# A nanobody against HypC, mutation by mutation

The surface this nanobody covers on HypC, a bacterial hydrogenase maturation protein, is built from β-strands and adjoining loops. It mixes aromatic and aliphatic side chains with lysines and exposed backbone. The starting binder meets it with CDR3, CDR2 and part of its framework.

Target sequence: MCLGIPVPVTKILEGGFAEVKIGDTEKKINIAMVPDARVGDYLVLHAGFAITIISAEEAEKTYQMLEEIENGKEIKSIFG

Starting nanobody: QVQLVETGGGLVQAGGSLRLSCAASGSTFSDYDMGWFRQAPGKEREFVATIFSSDGPTYYADSVKGRFTISRDNGKNMVYLQMHSLKPEDTAIYYCAAMDAEDPFLDFEDAYWGQGTQVTVSS

Here is the predicted structure of the unmutated complex.
Amino acid sequence: MCLGIPVPVTKILEGGFAEVKIGDTEKKINIAMVPDARVGDYLVLHAGFAITIISAEEAEKTYQMLEEIENGKEIKSIFG
Amino acid sequence: QVQLVETGGGLVQAGGSLRLSCAASGSTFSDYDMGWFRQAPGKEREFVATIFSSDGPTYYADSVKGRFTISRDNGKNMVYLQMHSLKPEDTAIYYCAAMDAEDPFLDFEDAYWGQGTQVTVSS
């Protein structure tokens, strides 16, 4: 199963790019497929392209599910 | 590791057509999503089109939809951008990019980029 853990948008850039936070770093990814993305949204990525926007509320449910299954803390802190 | 060389740029009249080519070496297309980006003077580089590595879909910036077509020839390790109905605002340096399809969190600062080819559209 592919990893679909969402990551938060921290900054909208020109040219169809955005910054997202992955662990302790920010990465420049492309949002041309989801141009309505805004800071505070969460994105599901494929090869540096955002393919889906989900709300912070939905992202929190995903992180809570991961935490409940095991010690999902490790996964959540990586993407946090 | 991946070297990209763009060709096909030039001067063209508004309403005209051009076909850009990108030759990739040192890699296998099956491992990379390919894209075209452009940068006009004084502007940030912007997304134009992408074609995903396998039989994956194509996507276009709204400003070029219906006018530009990206395609790839995996047998020749080539990517093409067919441009029709060109406008003066399409004037830019066009860059080919290779993005590792196996890296879901690819940072575009770490993508492979060509040197670019100039497209100038006169009115």

All structures and outcomes here are computed, and none has been measured. Residues are numbered sequentially along each chain, not by an antibody scheme. Each trial mutates the template, meaning the best design up to that point, and is compared with it.

## Trial 1: Thr50His/Ala111Tyr

Thr50 in CDR2 rests against the target's Phe49, while Ala111 in CDR3 has no lasting contact. The double mutant is a better predicted binder and becomes the template.

His50 stays on Phe49, and Tyr111 grazes the target's Asn30 and Gly48. The binder's Tyr59 now reaches Phe49 as Met99 leaves it, and its Asp33 meets target Ala47. Rings may suit the surroundings of Phe49, though the two mutations' contributions cannot be separated.

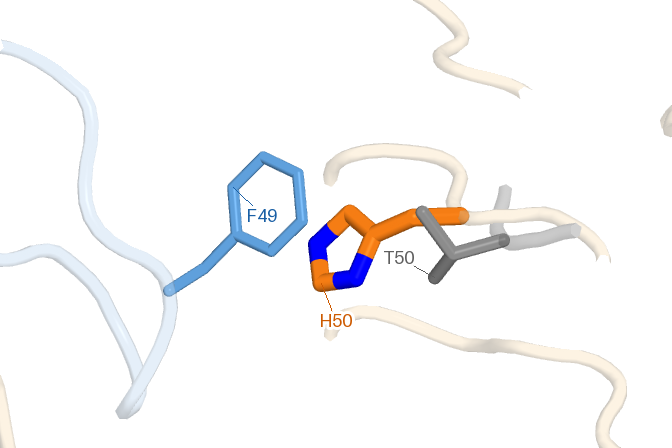
Thr50His beside target Phe49, with the old side chain gray, the new one orange and target residues blue. Each close-up shows one of several predicted models, with close polar atoms joined by dashes; only those that persist from model to model count as bonds in the text.

## Trial 2: Asp103Phe/Phe105Tyr/Phe108Trp

In CDR3, Asp103 skims the target's Ala47 and Gly48, and Phe105 lies against Val7, Ile22 and Leu45. Phe108 touches target Phe17 and Lys28, sharing a backbone hydrogen bond with the lysine. This variant is a far poorer predicted binder.

It has no reliably modelled position on HypC. Three enlargements may crowd the loop, but no single one can be blamed.

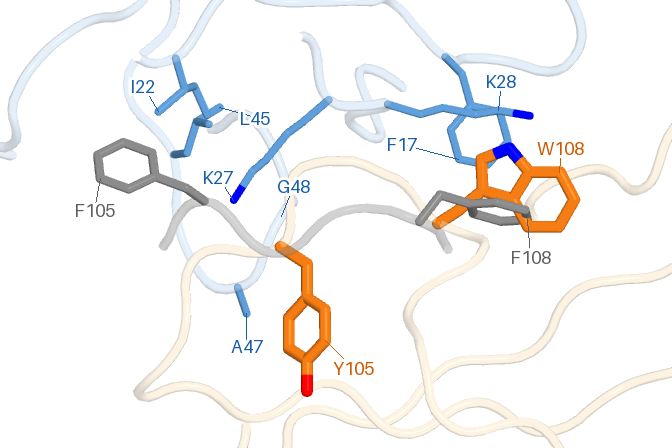
Phe105Tyr and Phe108Trp, superposed on the template's pose, with target Phe17, Ile22, Lys28 and Leu45.

## Trial 3: Pro104Met

Pro104 in CDR3 forms a backbone hydrogen bond with the target's Gly48. With methionine here, the nanobody is a poorer predicted binder.

The bond survives and Met104 reaches target Leu45, while the binder's Asp33 loses target Ala47. Proline restricts the backbone, and that stiffness may be worth more than an added hydrophobic contact.

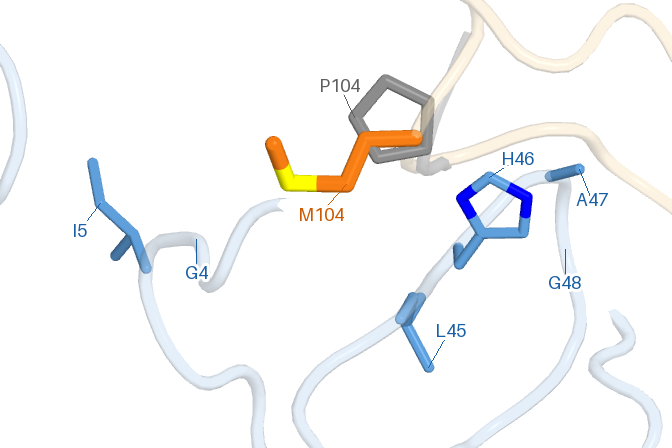
Pro104Met near target Leu45, His46, Ala47 and Gly48.

## Trial 4: Leu106Ile/Phe108Leu

Leu106 in CDR3 sits on the target's Ala47, and Phe108 on its Phe17 and Lys28. Together the mutations give a poorer predicted binder.

Both new residues keep those partners. The binder's Glu109 gains a salt bridge with target Lys28, but Phe105 loses its backbone hydrogen bond to target Lys27. Altered side-chain shapes may shift the loop, although the contacts give no clear explanation.

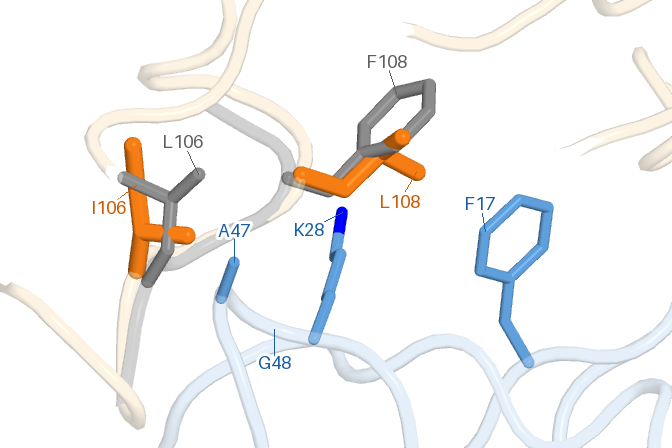
Leu106Ile and Phe108Leu with target Phe17, Lys28, Ala47 and Gly48.

## Trial 5: Phe52Leu/Pro104Met/Asp107Trp

Phe52 in CDR2 contacts the target's His46, and Pro104 bonds to Gly48. Asp107 in CDR3 lies along target Lys27 and hydrogen-bonds to the backbone of Lys28. The result is a much poorer predicted binder.

No dependable complex emerges. Pro104Met is already unfavorable alone, and removing a carboxylate beside the lysines or the ring beside His46 could add to the cost.

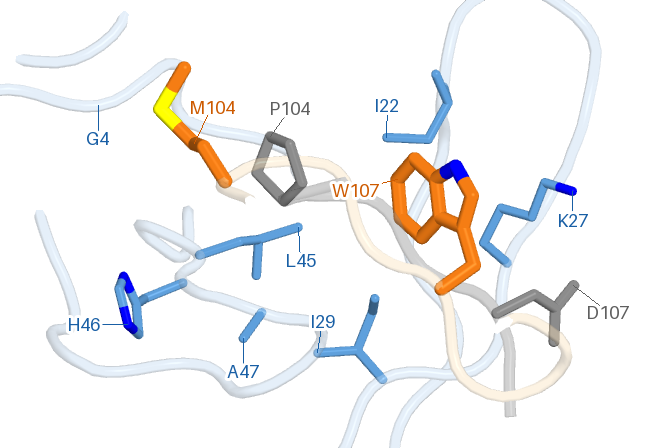
Asp107Trp and Pro104Met near target Ile22, Lys27, Leu45 and Ala47.

## Trial 6: His50Thr/Phe108Ile

His50, which touches the target's Phe49, reverts to threonine, and isoleucine replaces Phe108 against target Phe17 and Lys28. This pair makes a far poorer predicted binder.

The direct contacts persist, but the binder's Asp33 loses both its hydrogen bond to target His46 and its contact with Ala47. Tyr59 leaves target Phe49 and Met99 returns to it. This largely reverses the rearrangement of trial 1, suggesting that His50 organizes its neighbors, though Ile108 may share responsibility.

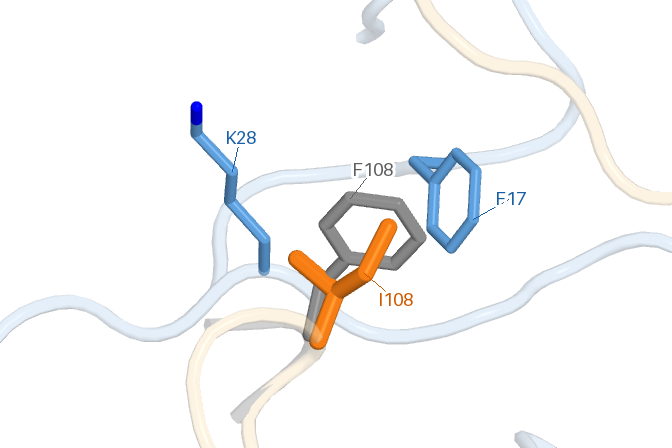
Phe108Ile beside target Phe17 and Lys28.

## Trial 7: Asp33Tyr/Pro104Thr/Phe108Ala

Asp33 in CDR1 hydrogen-bonds to the target's His46 and touches Ala47. Pro104 and Phe108 make backbone bonds to target Gly48 and Lys28, respectively. The triple mutant is a much poorer predicted binder.

Its placement on HypC is uncertain. It gives up a polar partner for His46, the proline's rigidity and most of the side chain facing target Phe17, any of which could matter.

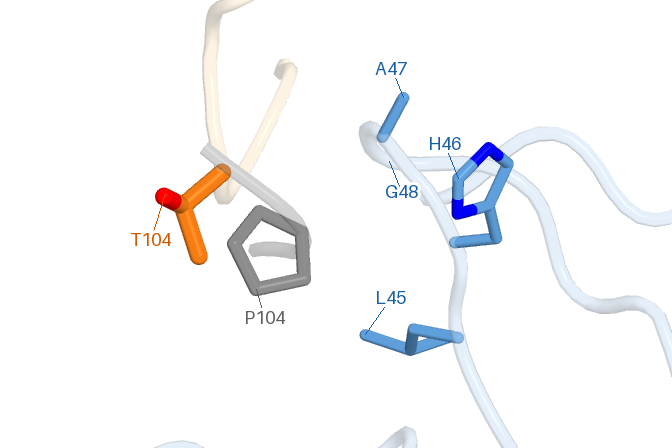
Pro104Thr near target Leu45, His46, Ala47 and Gly48.

## Trial 8: Ala101Pro

Ala101 in CDR3 only brushes the target's His46 and Ala47. Proline at this position yields a poorer predicted binder.

Pro101 makes the same faint contacts, while the binder's Asp33 loses target Ala47. Proline removes a backbone NH and narrows the available conformations, which may suit this part of the loop less well than position 104.

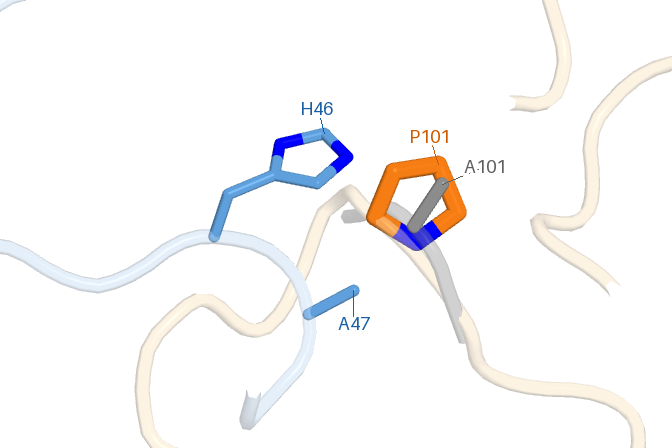
Ala101Pro beside target His46 and Ala47.

## Trial 9: Tyr59Leu/Met99Gln/Ala101Ile

Tyr59 in CDR2 spans the target's Met33 and Phe49. In CDR3, Met99 grazes target Ala47, and Ala101 grazes His46 and Ala47. The combination is a far poorer predicted binder.

Leu59 keeps both partners, Gln99 hydrogen-bonds to the Ala47 backbone, and Ile101 presses on His46. However, the binder's Asp33 loses target Ala47 and its Phe105 loses target Val7. The new contacts may come at the expense of the overall fit.

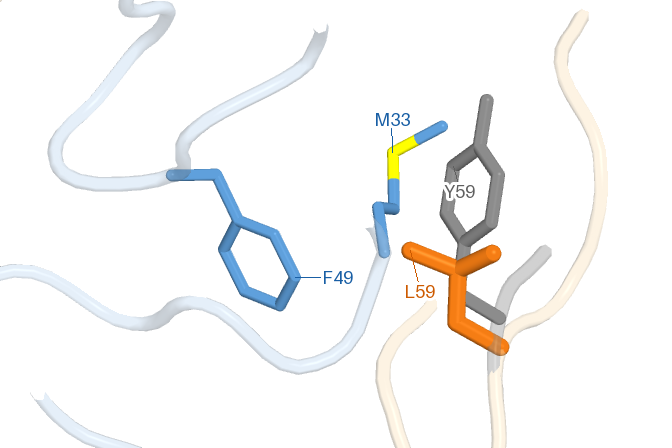
Tyr59Leu with target Met33 and Phe49.

## Trial 10: Phe105Tyr

Phe105 lies among the target's Val7, Ile22 and Leu45, and its backbone bonds to Lys27. Adding a hydroxyl produces a better predicted binder, which becomes the template.

Tyr105 keeps Val7, Ile22 and the Lys27 bond, trades Leu45 for Gly4, and hydrogen-bonds to the backbone of target Ile5. The binder's Pro104 now touches target Leu3 and Gly4, and its Phe52 reaches Met1. The hydroxyl appears to secure HypC's N-terminal loop while the ring retains hydrophobic contact. The loss in trial 2 therefore probably arose from the accompanying mutations.

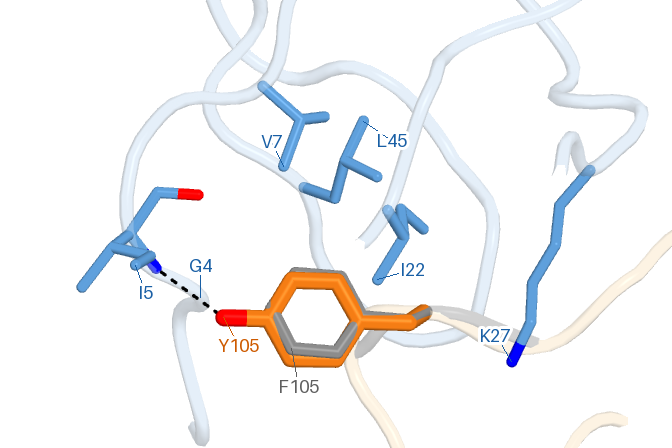
Phe105Tyr among target Gly4, Ile5, Val7, Ile22, Lys27 and Leu45.

## Trial 11: Asp103Asn

Asp103 has only glancing contact with the target's Ala47 and Gly48. The amide version is about equal as a predicted binder, and the template stays.

Asn103 is just as peripheral, so the negative charge here seems to contribute little.

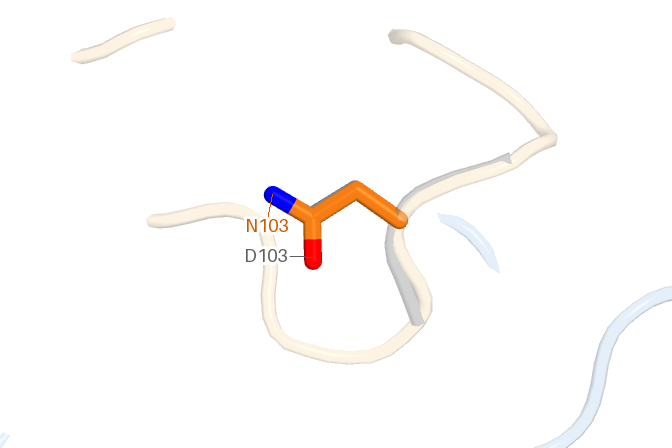
Asp103Asn, with no target residue close enough to be drawn.

## Trial 12: Met99Ala/Asp103Gln/Phe108Val

Met99 and Asp103 lie at the fringe of the interface near the target's Ala47, while Phe108 meets Phe17 and Lys28. This variant is a better predicted binder, and all three mutations pass into the template.

Ala99 and Gln103 remain marginal. Val108 keeps the earlier contacts, including the backbone bond, and adds target Ile29. In the binder's framework, Glu46 touches target Gly15 and Phe47 forms a backbone bond with it, while Phe52 in CDR2 gains target Phe49.

Smaller side chains may let the nanobody settle closer, and valine favors the extended backbone suited to pairing with a strand. Valine cannot take sole credit, however, and the similar isoleucine belonged to a poorer variant in trial 6.

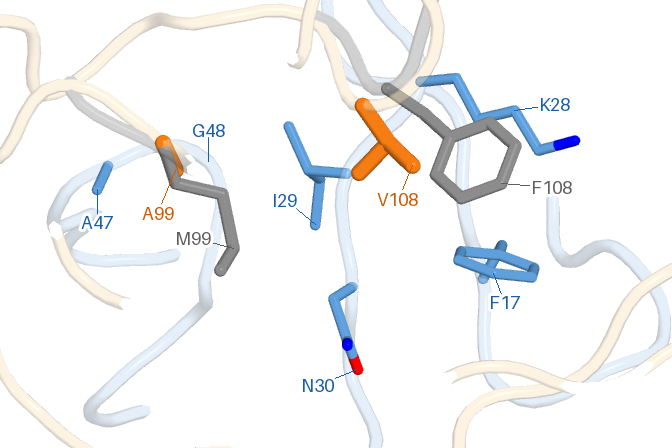
Phe108Val and Met99Ala with target Phe17, Lys28, Ile29 and Ala47.

## Trial 13: Pro104Arg/Tyr111Gly

In the template, Pro104 touches the target's Leu3 and Gly4 and bonds to Gly48. Tyr111 hydrogen-bonds to the backbone of target Ala47. Replacing both gives a far poorer predicted binder.

The modelled binding mode is unreliable. Glycine cannot supply the tyrosine's bond, and exchanging proline for arginine probably loosens CDR3 further.

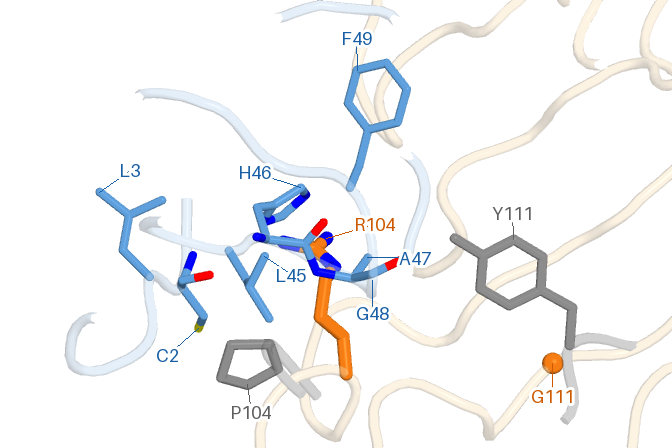
Pro104Arg and Tyr111Gly, superposed on the template's pose, near target Leu3, Ala47, Gly48 and Phe49.

## Trial 14: Tyr59Phe/Val108Glu

Tyr59 contacts the target's Ala32, Met33 and Phe49 and hydrogen-bonds to the Ala32 backbone. Val108 sits against target Phe17, Lys28 and Ile29. The double mutant is a much poorer predicted binder.

Phe59 loses the hydrogen bond and Phe49. Glu108 retains only Phe17, giving up the backbone bond to Lys28, and framework contacts with target Gly15 and Phe17 disappear. A new salt bridge from the binder's Asp110 to target Lys27 does not compensate. Both the missing hydroxyl and a charge in a largely hydrophobic site are plausible causes.

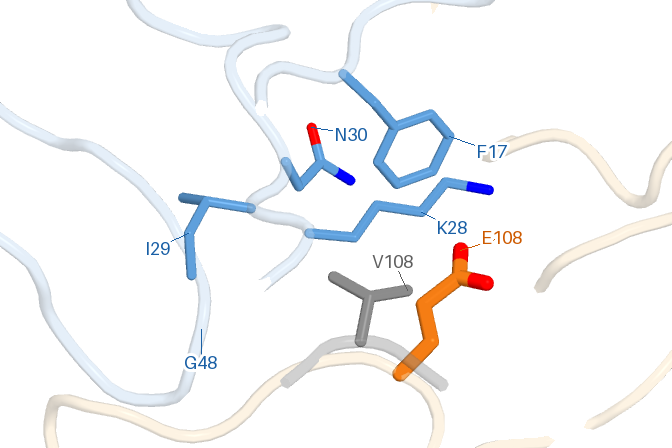
Val108Glu among target Phe17, Lys28, Ile29 and Asn30.

## Trial 15: Leu106Phe/Tyr111Arg

Both original residues engage the target's Ala47, Leu106 through nonpolar contact and Tyr111 through a hydrogen bond to its backbone. The variant is a far poorer predicted binder.

It cannot be placed on HypC with confidence. A ring at 106 may be too bulky, and flexible arginine may be a weak substitute for tyrosine.

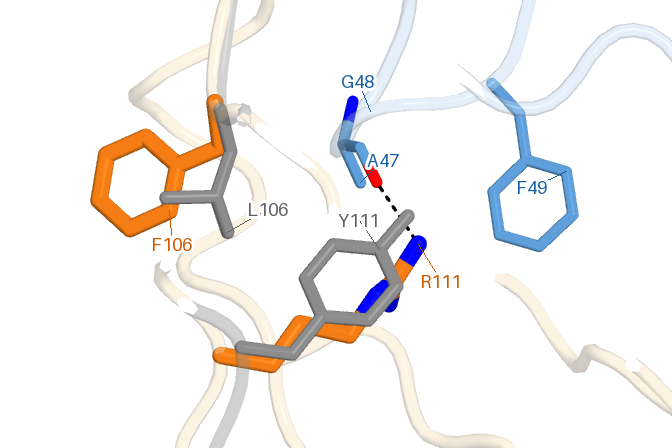
Leu106Phe and Tyr111Arg near target Ala47, Gly48 and Phe49.

## Trial 16: Tyr105Phe

Tyr105 touches the target's Gly4 and Ile22 and bonds to the Ile5 backbone. Without its hydroxyl, the nanobody is a poorer predicted binder.

Phe105 contacts target Val7 and Ile22 and makes a backbone bond to Lys27, but the Ile5 bond is gone. The binder's Phe52 loses target Met1 and Ile51, and its Pro104 loses Leu3. This mirrors trial 10 and supports the hydroxyl's role in holding the target's N-terminus.

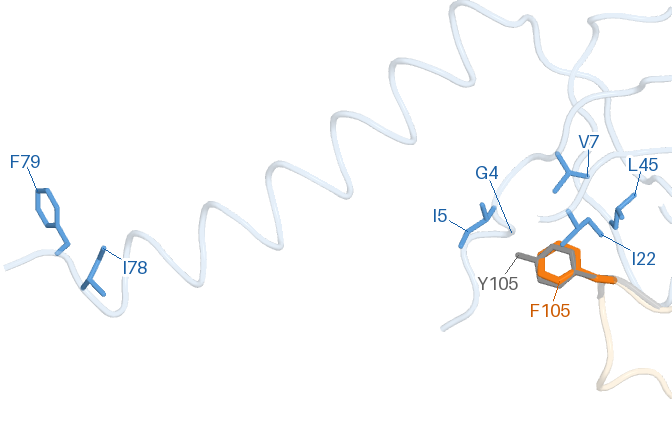
Tyr105Phe with target Gly4, Ile5, Val7 and Ile22.

## Trial 17: Tyr59Gln/Pro104Trp

Tyr59 bonds to the target's Ala32 and covers Met33 and Phe49, while Pro104 rests on Leu3 and Gly4. These mutations make a poorer predicted binder.

Gln59 keeps Met33 and Phe49 but loses Ala32. Trp104 exchanges Leu3 for Cys2 and adds a backbone bond to target Ala47. The binder's Phe52 loses target Met1 and its Tyr105 loses Gly4, so the indole may displace the N-terminal loop, though its effect is not isolated.

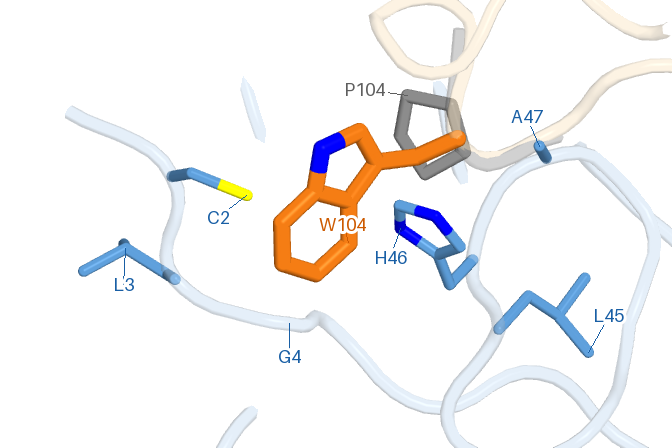
Pro104Trp near target Cys2, Leu3, Gly4 and Ala47.

## Trial 18: Ala99Pro/Leu106Ile/Tyr111Asn

All three residues face the target's Ala47: Ala99 grazes it, Leu106 lies against it and Tyr111 bonds to its backbone. The outcome is a much poorer predicted binder.

No trustworthy complex is obtained. Asparagine may be too short to replace the tyrosine's bond, and proline and isoleucine could distort the loop.

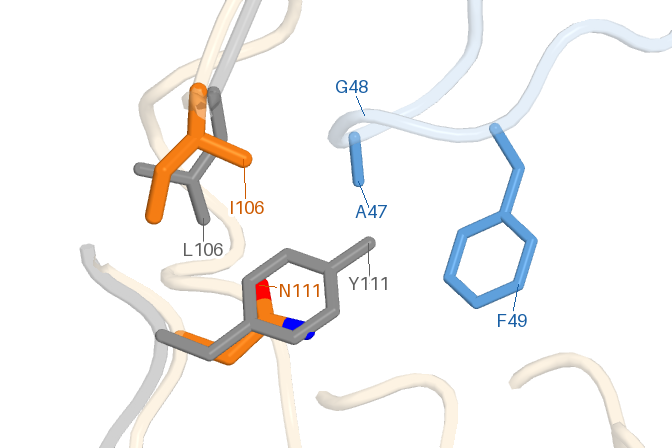
Leu106Ile and Tyr111Asn near target Ala47, Gly48 and Phe49.

## The final design

The overall best is the template from trial 12, carrying Thr50His/Met99Ala/Asp103Gln/Phe105Tyr/Phe108Val/Ala111Tyr. It is a far better predicted binder than the starting nanobody, and its interface is modelled with confidence.

Final nanobody: QVQLVETGGGLVQAGGSLRLSCAASGSTFSDYDMGWFRQAPGKEREFVAHIFSSDGPTYYADSVKGRFTISRDNGKNMVYLQMHSLKPEDTAIYYCAAADAEQPYLDVEDYYWGQGTQVTVSS

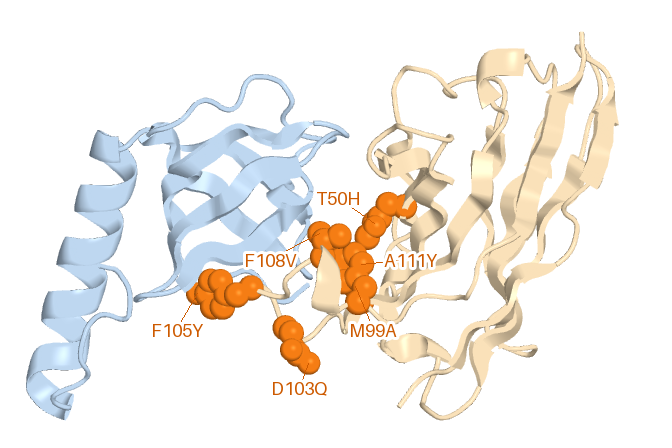
The final complex, with HypC pale blue, the nanobody pale orange and side chains that differ from the start as orange spheres.

## What HypC wants from a binder

The predictions favor a binder that satisfies HypC's exposed backbone while covering the hydrophobic side chains nearby. In CDR3, the clearest preferences are Tyr105, whose hydroxyl reaches target Ile5, and Pro104, which bonds to Gly48 and fares better than methionine.

Other preferences rest on combined mutations or modelled contacts. Compact, nonpolar Val108 pairs with the target strand at Lys28, flanked by acidic Asp107 and Glu109 beside the lysines. Leu106 and Tyr111 hold target Ala47, and Asp33 bonds to target His46. The rings of the binder's Phe47, His50, Phe52 and Tyr59 surround target Phe49, with Tyr59 also bonding to Ala32. Framework Phe37, Glu46 and Phe47 extend the interface to target Phe17 and Gly15.

Binder position 103 accepts small or moderate polar residues, and alanine suffices at 99. The predictions disfavor proline at 101 and loss of the hydroxyl at 105. Less directly, they argue against replacing Pro104, Tyr59, Leu106 or Tyr111, and against a charge or a very large ring at 108. Added contacts alone are a poor guide, since several variants gain them and are still poorer predicted binders.